Researcher: The surface this nanobody covers is a patch of helices and loops, part charged and part hydrophobic, on N-acetylmuramic acid 6-phosphate etherase from Actinomycetes, or possibly one domain of it.

The target is: MPIIYIDGPPGLSQSAKKELVQEVTRAADEAYHVPDVRIWLRETPAADYAQDGVLGAQVRPIATLEAPELSSIETKRRLVARIDAALTAAYDGHADTGSNMVFLNGYPLTQVGFAGRMQSDVPEMVELARQLAG

The starting nanobody is: QVQLVESGGGLVQAGGTLKLSCAASGSIASMAVLAWYRQAPGKQRELVASIFRYDLELYADSVKGRFTISKDNAENTLYLRMNSLKPEDTAVYYCKALEMDSDSFLEYWGQGTQVTVSS

This is the structural model for those sequences.
């Protein structure tokens, strides 16, 4: 159940959006092994973006992942690299992709519900989270 | 709705091998996880083995190295191969499929198959 927010400027074509979400989904699937990868593409025009207190700077894309904790640094490196490459490919010519950020926000299963079910109550998910955390 | 039917249980001597099957009436390829549980008399049902996307297999410590979970998506069948069986493995074994979609955590359970390991 990785939840992924991608913040970037408007202007991507539908085919660029499709390729971005497909690659980010594959990266998440291979890292977390659970279905239900949700991606929000959020568009922020330069007029609403500030860099160091200055409005109107060129937007710098970010991806924020809310997902179970990963303990393997090698898995994290690969995931960050794949998502960074996907942002760069999609936003080239639309954003400053030289400084993409990727946040990996690990949650404990006691802090997440899915359809009203606390995830710590699902034995298979508890075992998976233990494996992921190493 | 998916129906699950286990087979392959029986009586076996300690050190023996059994292979359990779980036939599904629908696709198992899209399930979030497929699992085997067991319940010994007077005990709580416990997770034995599970298989996740990209074929990640996880095992309870008590069966690690002796049991192997596998699946066949084309035949919609889940398997548990049990080697080096011990009397403490005696239980009813259940298969489970967990579907995670708009109805989230739709849990499908089989009826169970008895495994009895004699000493």

How does it sit there?

Modeller: Every structure and binding effect here is a computer prediction, not a measurement. Numbering runs sequentially along each chain, with no antibody scheme. The binder's Val33, Ala35, Tyr37, Leu47 and Lys96 surround the target's Glu124. CDR2 stretches from the target's Asp29 and His33 to the helix carrying Leu128, while CDR3 lies over its Phe114 and Arg117.

Researcher: Take F52V with L98H. The binder's Phe52, in CDR2, rests on the target's Glu124 and Leu128, and its Leu98, in CDR3, grazes Val122 and Met125.

Modeller: This mutant ranks far lower than the start. Val52 only brushes the target's His33, and His98 finds no lasting partner. Some packing elsewhere goes too, despite a new salt bridge from the binder's Asp61 to the target's Arg130. Valine is probably too short to replace the ring, though either swap could contribute.

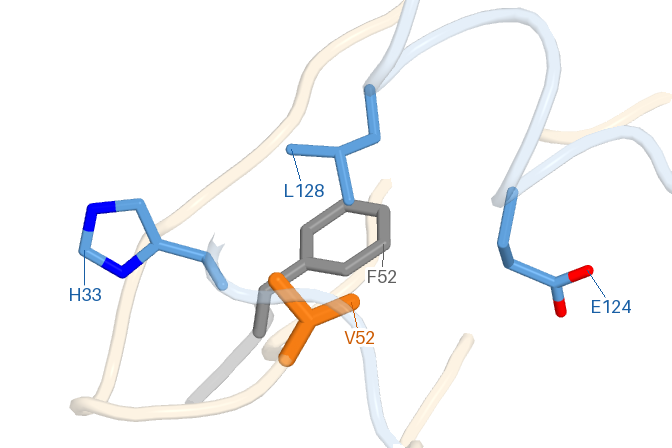
F52V beside the target's His33, Glu124 and Leu128, with the old side chain gray, the new one orange and target residues blue. Dashes in these pictures mark polar contacts in a single prediction; the description keeps to bonds found in a majority of the models.

Researcher: What about L98N alone, replacing that lightly touching leucine with a polar amide?

Modeller: It is expected to hurt. Asn98 hardly reaches the target's Glu124, and the binder's Phe105 slips off the target's Arg117 and Gln119. Leucine may support the shape of CDR3 more than it grips the target.

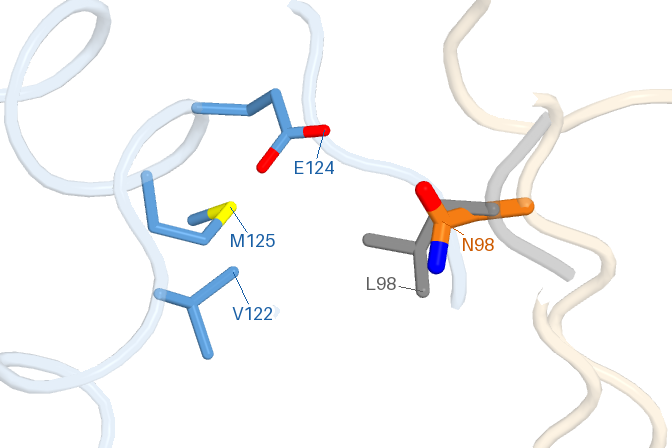
L98N with the target's Val122, Glu124 and Met125.

Researcher: Consider Y54I with D101S. The binder's Tyr54, in CDR2, lies against the target's Asp29 and Glu30, while Asp101 in CDR3 skims Phe114.

Modeller: The pair ranks lower, so the starting design stays. Ile54 lies against the target's His33 instead, and Ser101 still only skims Phe114. The binder's Arg53 loses its salt bridge to Asp29 and a backbone hydrogen bond to His33. Isoleucine offers no polar group in exchange, which may matter, but the two swaps can't be separated.

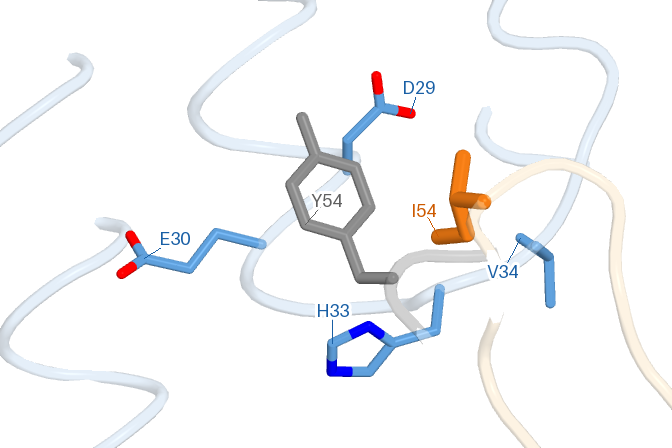
Y54I near the target's Asp29, Glu30, His33 and Val34.

Researcher: And F52G, removing the side chain that covers the target's Glu124 and Leu128?

Modeller: That ranks far lower. No reliable bound arrangement emerges, so there are no contacts to read. Glycine presumably leaves a gap and loosens the CDR2 backbone.

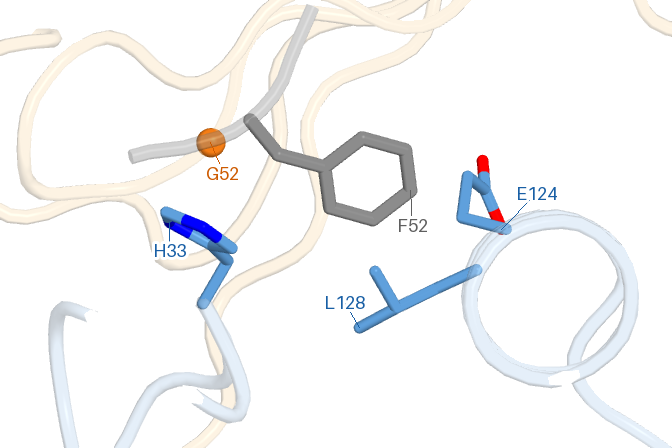
F52G with the target's His33, Glu124 and Leu128.

Researcher: F52E puts a carboxylate in place of the same ring. How does that fare?

Modeller: It is expected to hurt badly, and again the binder's placement is too uncertain to describe. A negative charge would plausibly be repelled by the target's Glu124 and be costly to bury against Leu128.

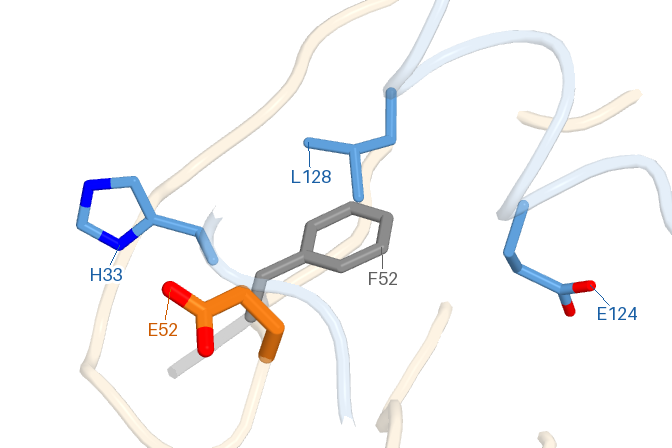
F52E alongside the target's His33, Glu124 and Leu128.

Researcher: Y54T trades the tyrosine on the target's Asp29 and Glu30 for a small side chain with a hydroxyl.

Modeller: It ranks higher and becomes the best design so far. Thr54 touches the target's Asp29 and His33 and hydrogen bonds to His33, although the binder's Arg53 gives up a backbone hydrogen bond to that histidine. Threonine is branched like isoleucine, but its hydroxyl seems to suit this polar edge at close range.

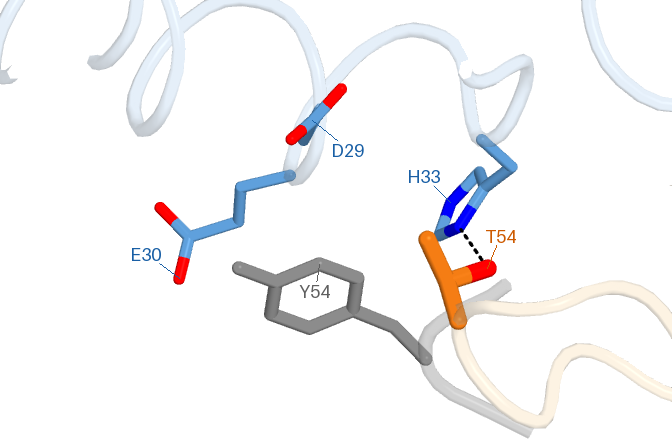
Y54T among the target's Asp29, Glu30 and His33.

Researcher: Keeping Thr54, what does M100Y do? The binder's Met100, in CDR3, contacts the target's Met1, Phe114 and Met125.

Modeller: The swap is expected to help, and it is carried forward. Tyr100 keeps those partners, adds the target's Pro35 and Gln119, and hydrogen bonds to Gln119. The ring likely fills this hydrophobic hollow more fully, while the hydroxyl can meet a polar rim.

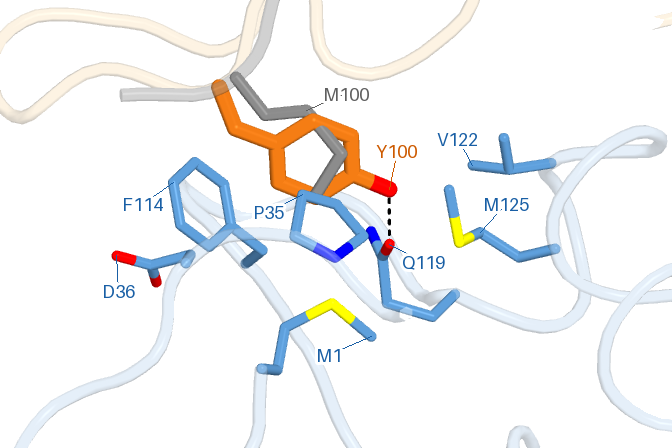
M100Y with the target's Met1, Pro35, Phe114, Gln119 and Met125.

Researcher: Now L58W. The binder's Leu58, in CDR2, sits along the target's Glu127, Leu128 and Gln131.

Modeller: The ranking is about the same, so leucine stays. Trp58 touches only Glu127, and the binder's Phe52 loses contact with the target's Glu124. The contacts don't explain why those losses cost so little.

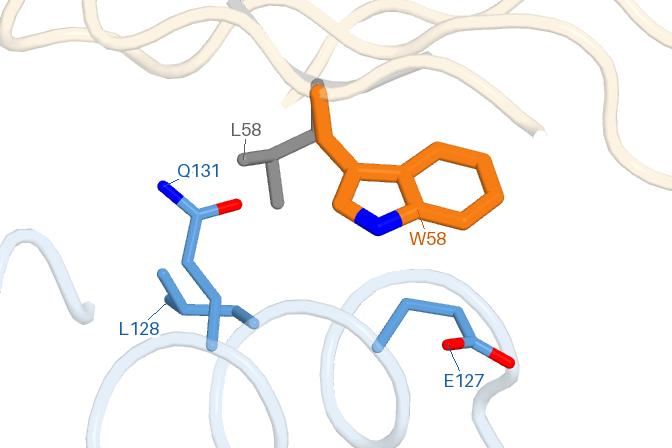
L58W by the target's Glu127, Leu128 and Gln131.

Researcher: What of F52K, a positive charge where the ring meets the target's Glu124 and Leu128?

Modeller: The mutant ranks far below the best design so far. Lys52 touches Leu128 but forms no salt bridge with Glu124. The binder's Ala35 and Leu47 also lose their contacts with the target's Glu124 and Pro123, respectively. Together with the other replacements here, this suggests that the site needs a broad, uncharged surface.

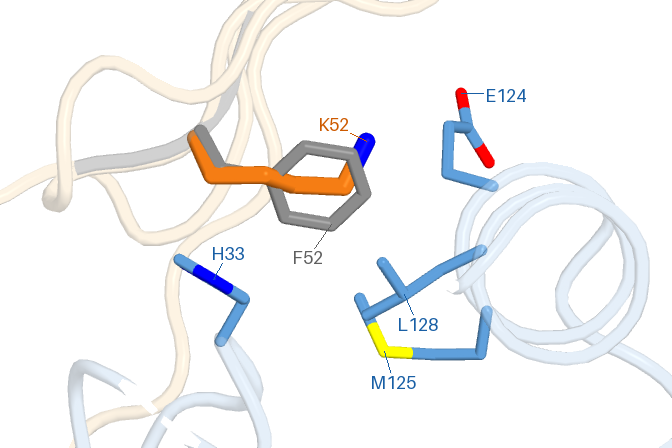
F52K near the target's His33, Glu124, Met125 and Leu128.

Researcher: Y100A leaves a methyl group where the binder's tyrosine spans the target's Met1, Pro35, Phe114, Gln119 and Met125.

Modeller: That is expected to hurt. Ala100 reaches only Phe114, and the hydrogen bond to Gln119 disappears. Most of the hollow is probably left empty.

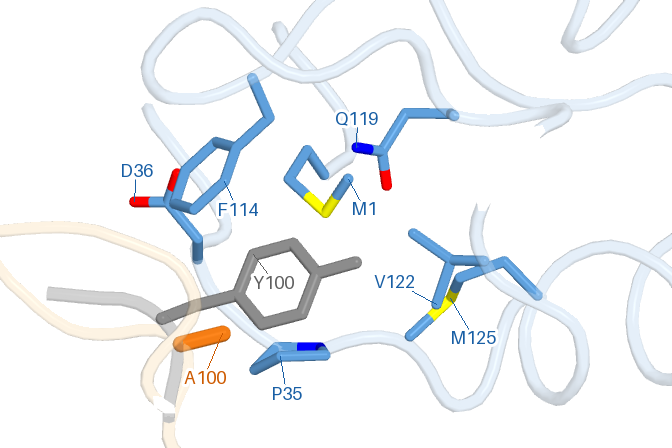
Y100A with the target's Met1, Pro35, Phe114, Gln119 and Met125.

Researcher: Suppose L58H comes with Y100I, replacing both the leucine on the target's Glu127, Leu128 and Gln131 and the tyrosine in the hollow.

Modeller: Together they rank far lower. His58 hydrogen bonds to Glu127 but leaves Leu128 and Gln131. Ile100 retains only the target's Met1 and Phe114, with no bond to Gln119. The new hydrogen bond apparently can't repay these losses, though how the cost divides between the swaps is unknown.

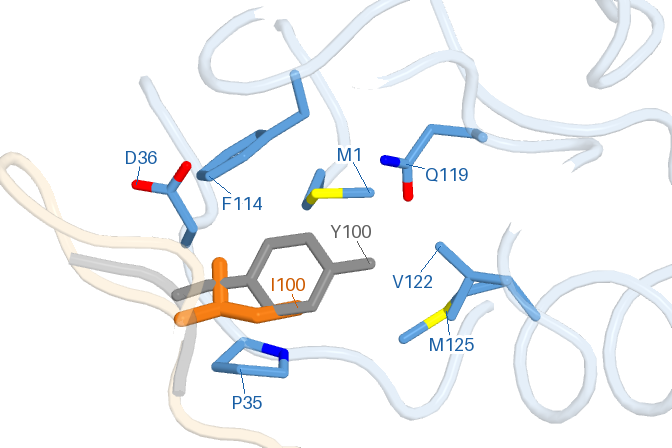
Y100I amid the target's Met1, Pro35, Phe114, Gln119 and Met125.

Researcher: How about L56I? The binder's Leu56, in CDR2, leans on the target's His33.

Modeller: It makes little difference to the ranking and isn't kept. Ile56 holds His33 and adds the target's Leu128, while the binder's Phe52 picks up Met125. The two similar hydrophobic side chains seem to serve equally well, so extra contacts need not mean tighter predicted binding.

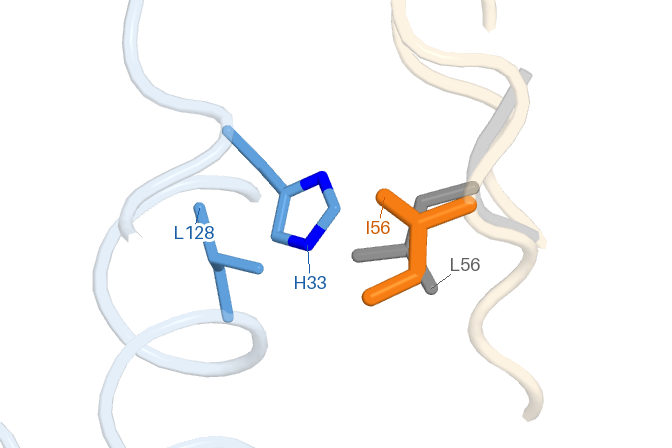
L56I with the target's His33 and Leu128.

Researcher: Take S104G with F105L, both in CDR3. The binder's Ser104 brushes the target's Phe114 and Ala115, and its Phe105 lies on Phe114, Arg117 and Val122.

Modeller: This mutant ranks higher and is now the best design so far. Gly104 makes the same faint contacts, while Leu105 keeps Phe114 and Arg117 but lets go of Val122. The contacts don't account for the gain. Glycine might let the loop turn more easily, but neither swap can be credited alone.

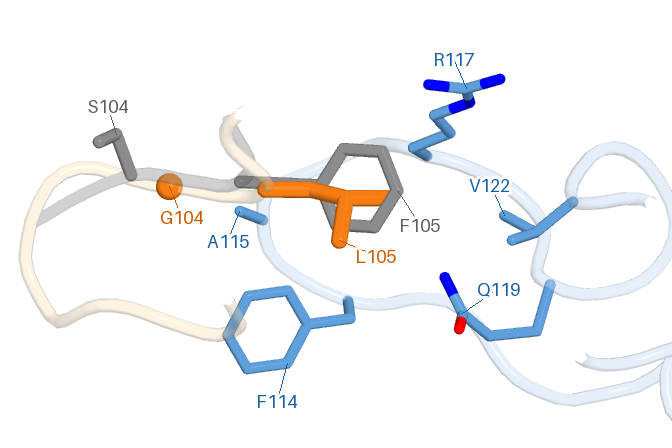
F105L and S104G beside the target's Phe114, Ala115, Arg117 and Val122.

Researcher: On that design, Y100M restores the original methionine. The binder's Tyr100 now touches the target's Asp36 as well as Met1, Pro35, Phe114, Gln119 and Met125.

Modeller: Going back is expected to hurt. Met100 keeps Met1, Pro35 and Phe114 but loses the rest, including the hydrogen bond to Gln119. A salt bridge from the binder's Asp61 to the target's Arg130 appears without making up the difference. Tyrosine's reach and hydroxyl seem to matter with this version of CDR3 too.

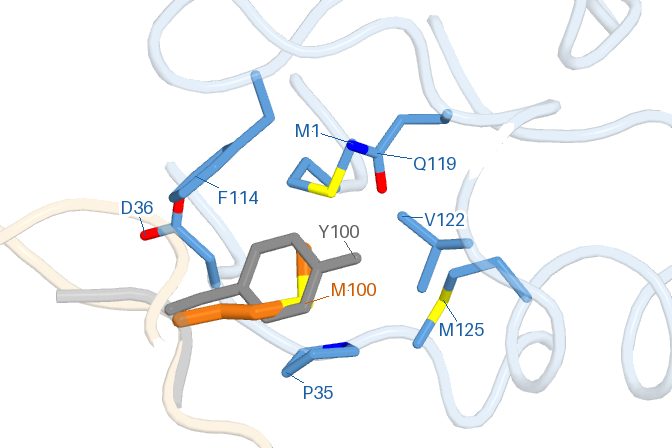
Y100M with the target's Met1, Pro35, Asp36, Phe114, Gln119 and Met125.

Researcher: And L105Y, putting a ring where the binder's leucine rests on the target's Phe114 and Arg117?

Modeller: The two designs rank about level, so Leu105 remains. Tyr105 keeps both partners and also reaches the target's Val122. Covering Phe114 and Arg117 may be all that is needed here, and either an aliphatic or an aromatic side chain can do that.

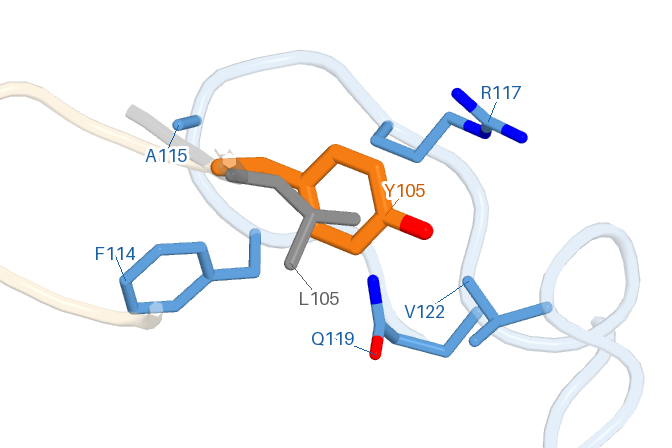
L105Y near the target's Phe114, Arg117 and Val122.

Researcher: What happens with L58V and Y100K? The binder's Leu58 covers the target's Glu127, Leu128 and Gln131, and its Tyr100 fills the hollow between Met1, Pro35, Asp36, Phe114, Gln119 and Met125.

Modeller: The combination is expected to hurt a great deal. Val58 no longer reaches Leu128. Lys100 forms a salt bridge with Asp36 but otherwise keeps only Phe114. The binder's Asp61 pairs with the target's Arg130 yet comes close to the like-charged Glu127. Salt bridges are probably poor substitutes for the lost packing, although neither swap is isolated.

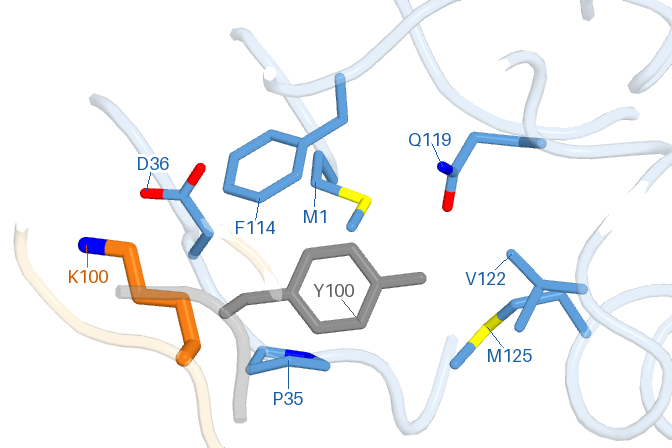
Y100K with the target's Met1, Asp36, Phe114, Gln119 and Met125.

Researcher: Which design comes out best overall?

Modeller: The one carrying Y54T, M100Y, S104G and F105L. It ranks far higher than the start, and its interface is predicted with confidence.

Its sequence is: QVQLVESGGGLVQAGGTLKLSCAASGSIASMAVLAWYRQAPGKQRELVASIFRTDLELYADSVKGRFTISKDNAENTLYLRMNSLKPEDTAVYYCKALEYDSDGLLEYWGQGTQVTVSS

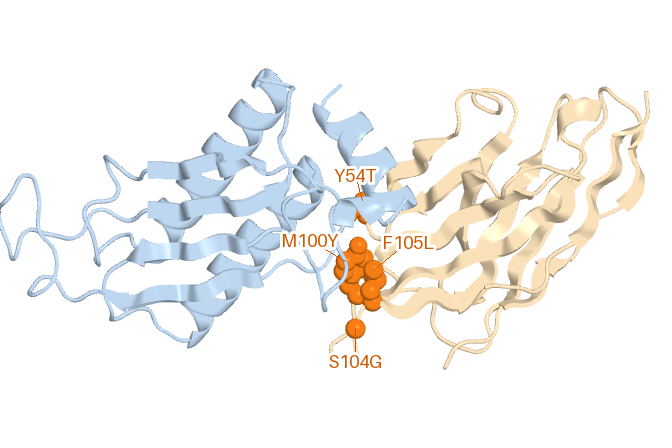
The whole final complex, with the target pale blue, the binder pale orange and side chains that differ from the start as orange spheres.

Researcher: So what does this target want from a binder?

Modeller: The predictions favor aromatic anchors: the binder's Phe52 over the target's Glu124, Met125 and Leu128, and its Tyr100 in the hollow by Phe114, hydrogen bonded to Gln119. They favor a small hydroxyl side chain at binder position 54, facing the target's His33, and Gly104 paired with leucine or tyrosine at 105. Binder position 56 accepts leucine or isoleucine, 58 accepts leucine or tryptophan, and 98 does best with its original leucine.

The modelled interface also retains a polar network, with the binder's Tyr37 and Lys96 engaging the target's Glu124, its Arg53 paired with Asp29, and its Glu107 with Arg117, though no swap tests those binder residues. The predictions argue against small or charged residues at binder position 52, against shrinking the side chain at 100, and against giving up broad hydrophobic packing for an isolated hydrogen bond or salt bridge.